Tuning a helical minibinder against SBDS

The site on ribosome assembly factor SBDS poses a mixed chemical problem: hydrophobic side chains on a helix lie beside loops rich in charged residues. A binder has to cover the nonpolar surface while compensating any polar group that it shields from water.

Target sequence: MRIEADRFIDTLLHHPTGGTMVSLDNSVLARIEKGGKRYEALVDPDKIEDWKLDPSKFDLDDVMAMDEIFHDARGGERPTEEILMKTFETLDVGKILLIILQKGTIQLTTAQRKARVETMRQQIIHHIQTQAVDPRSKSPHPRTRIELALTESKYTVDPFKRLEEQVKDAITKLKPLIPLSFESVRLAFRIPGSSYGSVSNLLRSYQQKEGWLENGDWACVIEIPAGMKGDIIGQVLRRASEAEVKEL

Starting binder, 92 residues: SEIEKMLAKIFSKMSKEERAELVKELAEIMISYLNIYNILKKIKAVLLDALYNGDGDEEILEAQIALVKKLKRATSKAFFDTFDVVKIIEAQ

All structures and outcomes here are computed, and none has been checked by experiment. Each mutant makes one replacement in the binder and is compared with the template, meaning the best design so far.

1. Replacing Lys87 with Ser lowers predicted affinity. From the binder's third helix, the lysine rests against target Ala5 and hydrogen-bonds to the backbone of target Gly75. Serine is probably too short to do either, though the mutant cannot be placed reliably on the target. The starting design remains the template.

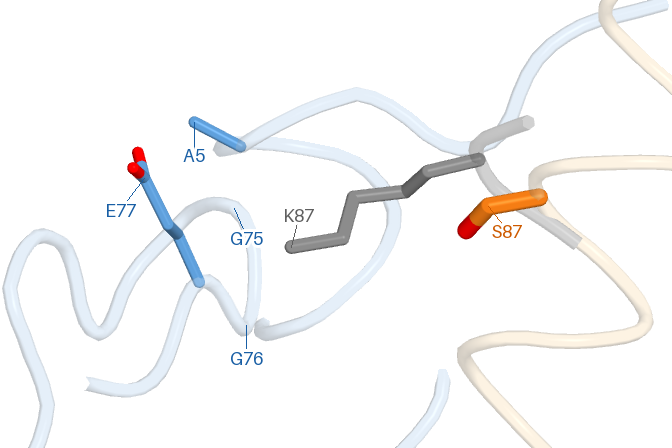
Lys87 to Ser, with the old side chain in gray, the new one in orange, and target Ala5, Gly75, Gly76 and Glu77 in blue. Here and below, any dashes link polar atoms that lie close in one sampled model; the discussion ignores those that don't recur across predictions.

2. With Phe80 to Tyr, predicted affinity rises sharply. Both rings lie against target Met66, Glu68, Phe70, Gly76 and Arg78, and the tyrosine's backbone adds a hydrogen bond to that arginine. Elsewhere, binder Lys44 and Tyr52 gain contact with target Asp62 and Lys57, while binder Leu34 and Lys87 leave target Met21 and Ala5. A more polar ring may suit this partly charged patch, although the hydroxyl has no evident partner. Tyr80 enters the template.

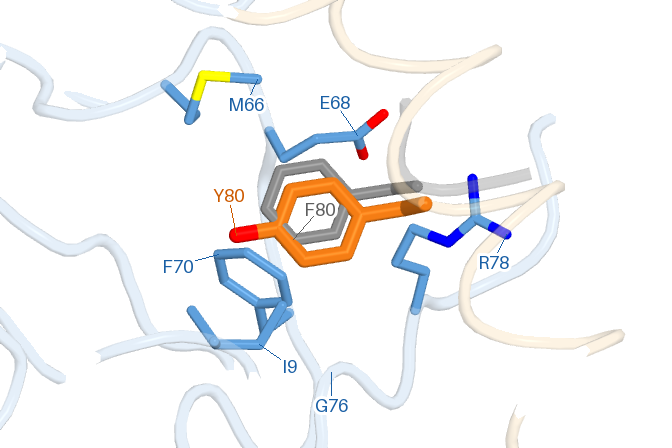
Phe80 to Tyr, among target Met66, Glu68, Phe70, Gly76 and Arg78.

3. Lys44 to Phe is predicted to be severely damaging. This lysine on the second helix forms salt bridges with target Asp59, Asp61 and Asp62. The mutant has no dependable modelled arrangement, but the likely trouble is that a nonpolar ring offers nothing to offset such concentrated negative charge. Lys44 stays.

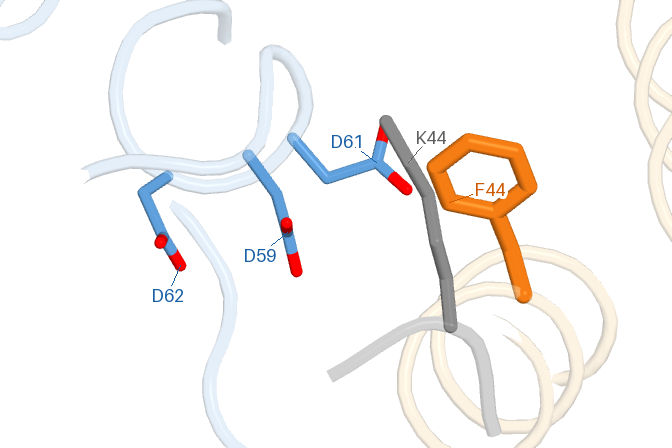
Lys44 to Phe, beside target Asp59, Asp61 and Asp62.

4. Tyr80 to Trp scores far below the template. The indole still meets target Glu68, Phe70, Gly76 and Arg78 but loses Met66, and binder Lys87 loses a contact with target Ile3. Since tyrosine far outscores both phenylalanine and tryptophan, the patch appears to select for ring shape and polarity together. Tyr80 is kept.

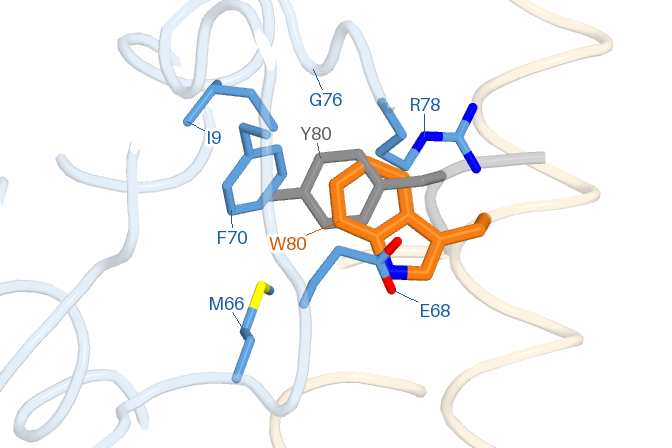
Tyr80 to Trp, with target Met66, Glu68, Phe70, Gly76 and Arg78.

5. Glu90 to Phe is expected to help. Near the end of the third helix, the glutamate leans on target Ile3, whereas the phenyl ring covers target Glu4, Ala5 and Phe8. The gain plausibly comes from burying nonpolar helical surface and removing a negative charge near that target glutamate. Binder Phe79 also reaches target Leu13, and binder Lys69 pairs with target Asp61. Phe90 is carried forward.

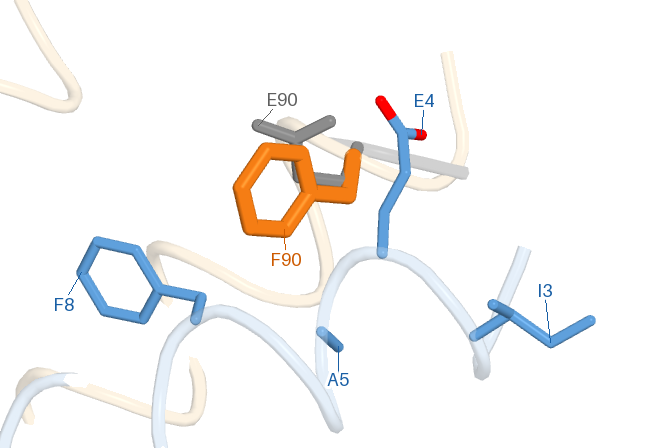
Glu90 to Phe, next to target Ile3, Glu4, Ala5 and Phe8.

6. Changing Leu48 to Arg raises predicted affinity. The leucine, on the second helix, only grazes target Lys57, Asp59 and Asp62. Arginine forms a salt bridge with target Asp59, lies against Phe58 and hydrogen-bonds to the backbone of Ser56 and Lys57 in the same stretch. A long, positive side chain seems a better match for this acidic region, and Arg48 joins the template.

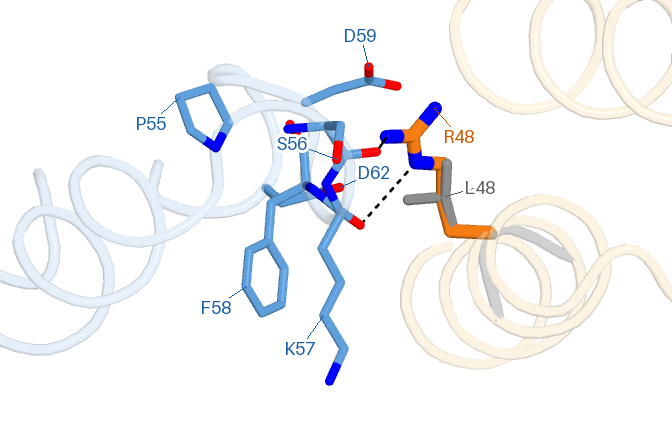
Leu48 to Arg, facing target Ser56, Lys57, Phe58, Asp59 and Asp62.

7. Ala91 to Met leaves predicted affinity about the same. At the binder's C-terminal tip, either residue only brushes target Met1. The larger side chain apparently finds little surface to bury, so the template keeps Ala91.

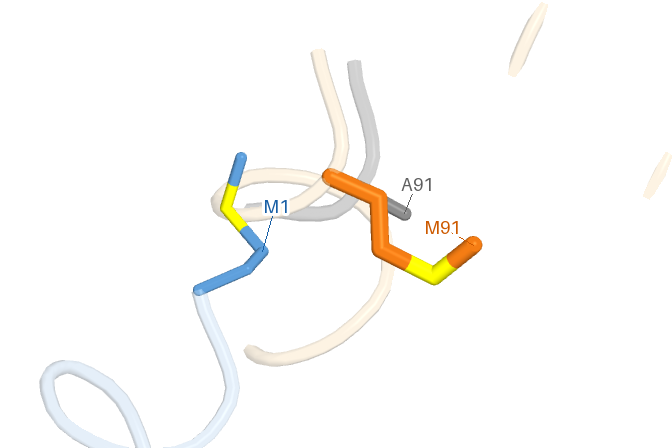
Ala91 to Met, near target Met1.

8. Lys77 to Arg scores level with the template. The lysine on the third helix makes only glancing contact with target Glu68, Arg78 and Glu81. Arginine gains a salt bridge to target Glu68 but brings its charge close to target Arg78, so attraction and repulsion may cancel. Lys77 remains.

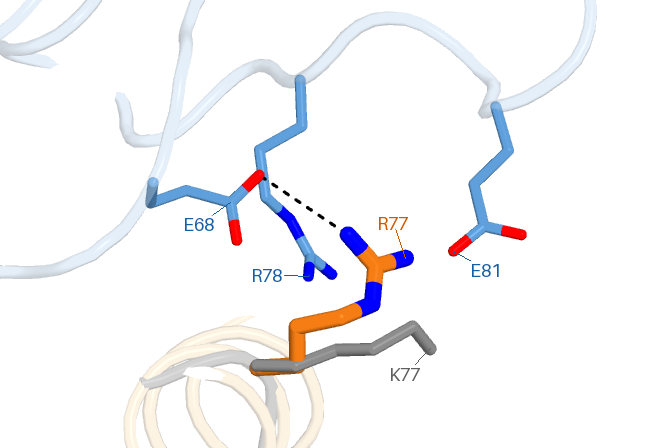
Lys77 to Arg, with target Glu68, Arg78 and Glu81.

9. Asn38 to Gly is predicted to be tolerated, without benefit. From the second helix, the asparagine skims target loop residues Thr20, Met21 and Val22, and glycine retains only a faint contact with the last. The amide seems to contribute little, and the template is unchanged.

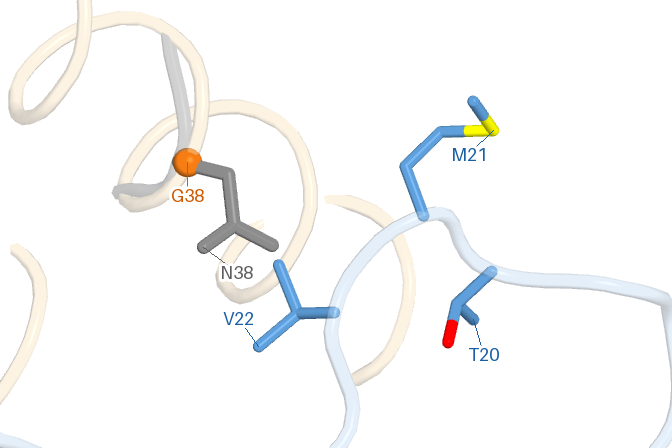
Asn38 to Gly, beside target Thr20, Met21 and Val22.

10. For Phe79 to Val, predicted affinity holds steady. The ring on the third helix touches target Ile9, Leu13 and Met66, while valine reaches only the methionine. Binder Leu34 gains contact with target Leu12, which may make up for some of the lost packing. Phe79 is retained.

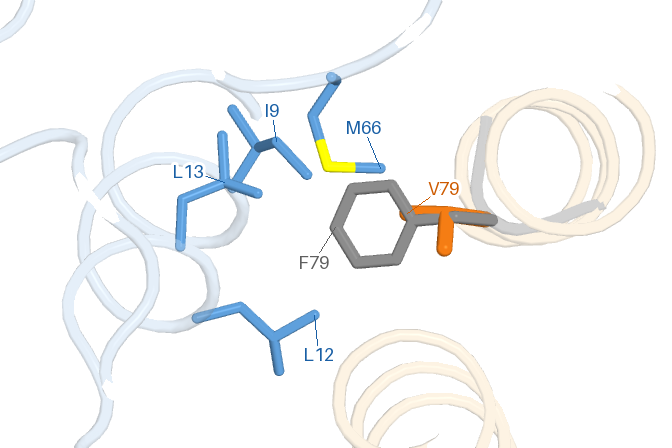
Phe79 to Val, among target Ile9, Leu12, Leu13 and Met66.

11. Tyr37 to Phe is expected neither to help nor to hurt. Without its hydroxyl, this second-helix residue loses a hydrogen bond to target Asp67 and contact with target Ala65, but still sits against target Met66 and Asp67. The hydrogen bond may be worth little because water can serve the same role. Tyr37 stays.

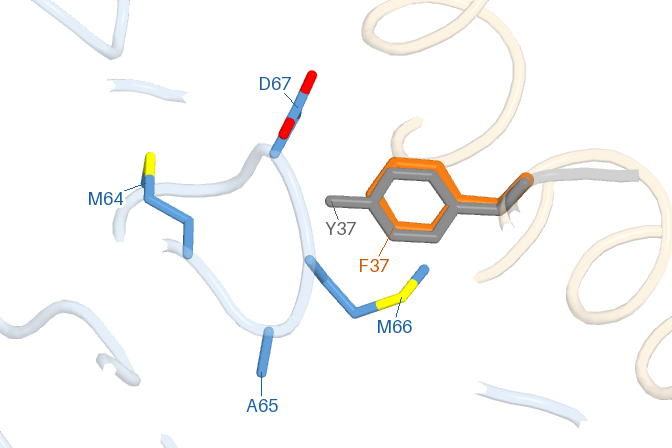
Tyr37 to Phe, alongside target Met64, Ala65, Met66 and Asp67.

12. Asn35 to Ser makes no appreciable difference to predicted affinity. In the template, this second-helix asparagine lies at the fringe of target Thr17, Gly19 and Thr20, and serine has no lasting contact at all. There appears to be little to lose, and the replacement is not adopted.

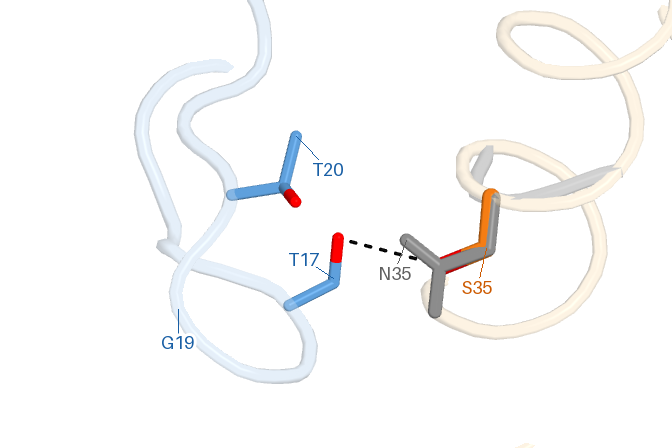
Asn35 to Ser, near target Thr17, Gly19 and Thr20.

13. With Ile65 to Arg, predicted affinity falls steeply. Both residues, on the third helix, hardly reach target Asp59, so the local contacts do not explain the result. Farther away, binder Tyr37 loses its hydrogen bond to target Asp67 and contact with target Ala65, while binder Lys41 and Ser76 gain contacts with target Asp61 and Glu68. The isoleucine may support the binder's own packing and hence its seating on the target. Ile65 is kept.

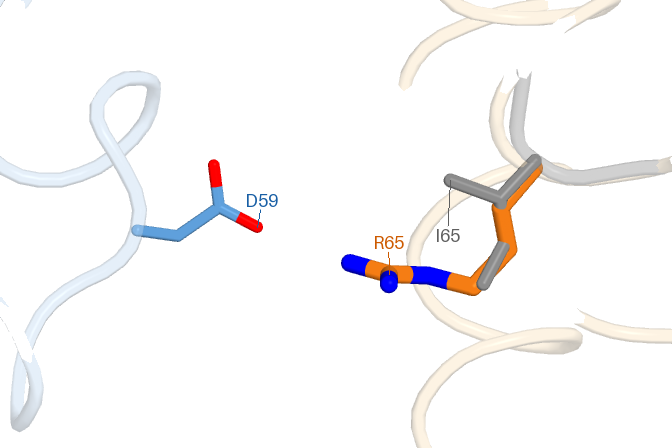
Ile65 to Arg near target Asp59, with the old binder laid onto the new pose.

14. Lys72 to Asn is expected to hurt. The lysine extends from the third helix to form salt bridges with target Asp61, Asp62 and Asp67, whereas the shorter, neutral asparagine only just reaches the last. Binder Lys69 also stops packing against target Asp61. Lost charge pairing is the likely cause, and Lys72 remains.

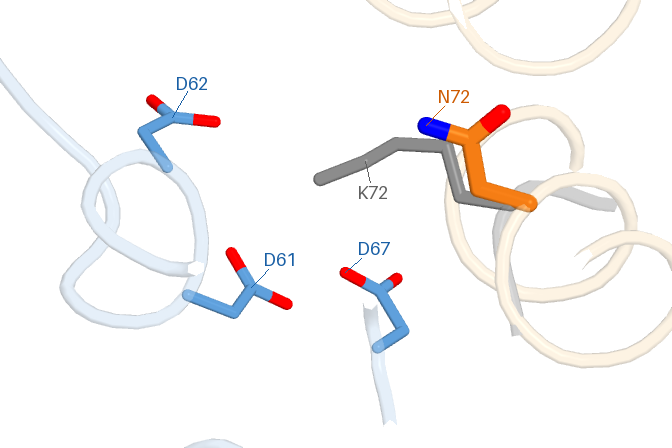
Lys72 to Asn, facing target Asp61, Asp62 and Asp67.

15. Asn38 to Lys scores about the same as the template. Unlike the loosely placed asparagine, lysine settles against target Met21 and Val22 and hydrogen-bonds to the methionine's backbone. Binder Lys41 also gains a hydrogen bond to the backbone of target Met64. The cost of ordering and desolvating flexible side chains may offset these contacts. Asn38 stays.

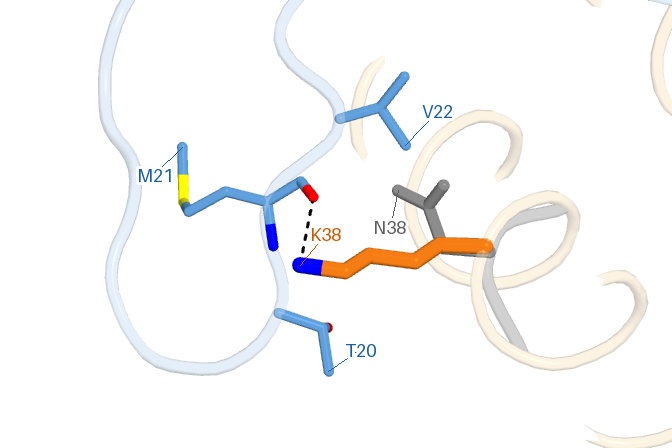
Asn38 to Lys, with target Thr20, Met21 and Val22.

16. Arg48 to Lys is predicted to be neutral. Lysine keeps the salt bridge to target Asp59 but gives up the backbone hydrogen bonds and the contact with target Phe58. Since leucine scores below arginine and lysine matches it, positive charge is probably what counts here. The template keeps Arg48.

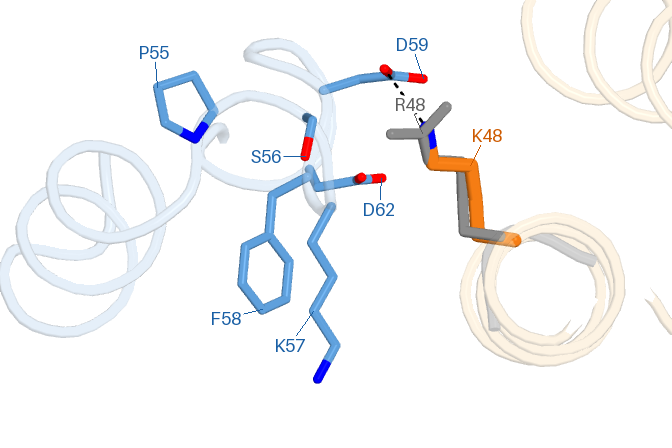
Arg48 to Lys, beside target Ser56, Lys57, Phe58, Asp59 and Asp62.

17. After Asn38 to Gln, predicted affinity is essentially unchanged. The longer amide makes no persistent contact with the target, losing even the asparagine's light touch on target Thr20, Met21 and Val22. Glycine, lysine and glutamine all score like asparagine, which suggests a permissive position. Asn38 is retained.

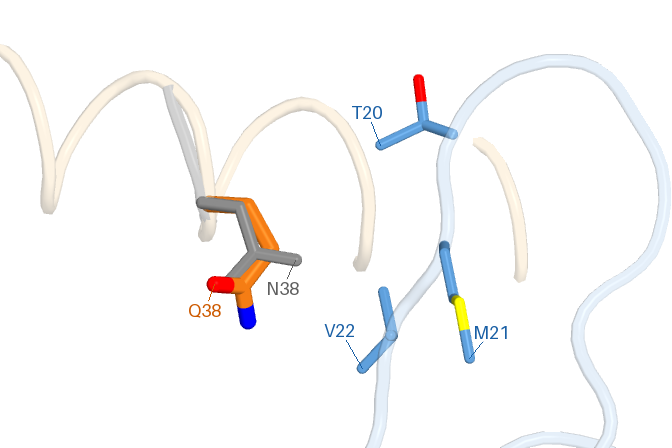
Asn38 to Gln, near target Thr20, Met21 and Val22.

The best design carries Phe80 to Tyr, Glu90 to Phe and Leu48 to Arg. It scores far above the start, and its interface is predicted with confidence.

Final sequence: SEIEKMLAKIFSKMSKEERAELVKELAEIMISYLNIYNILKKIKAVLRDALYNGDGDEEILEAQIALVKKLKRATSKAFYDTFDVVKIIFAQ

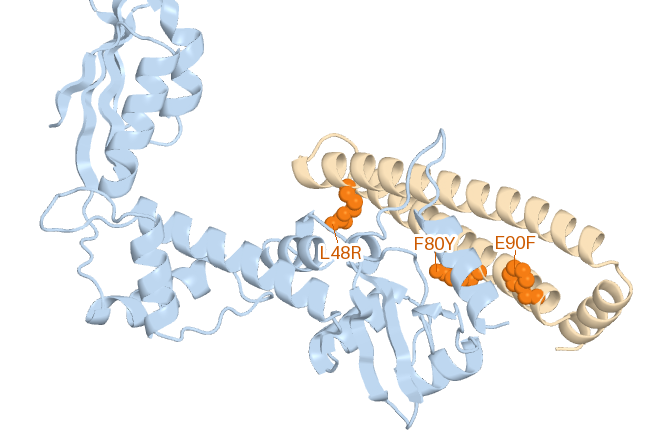
The final complex, with the target in pale blue, the binder in pale orange, and binder Arg48, Tyr80 and Phe90 as orange spheres.

The predictions favor a binder that meets the target's acidic stretch, Asp59, Asp61, Asp62 and Asp67, with long, positive side chains: lysine at binder positions 44 and 72, and arginine or lysine at 48. They favor tyrosine at binder position 80, against target Met66, Phe70 and Arg78, and phenylalanine at 90, over target Ala5 and Phe8. Binder Lys87, which reaches the target's backbone, is worth keeping, as is binder Ile65 despite its slight contact.

Binder positions 35, 37, 38, 77, 79 and 91 tolerate the replacements tried, so a contact gained or lost need not change predicted affinity. The modelled choices to avoid are neutral residues in place of the lysines at 44, 72 and 87, phenylalanine or tryptophan at 80, and arginine at 65, where simply being near an aspartate does not make a positive charge useful.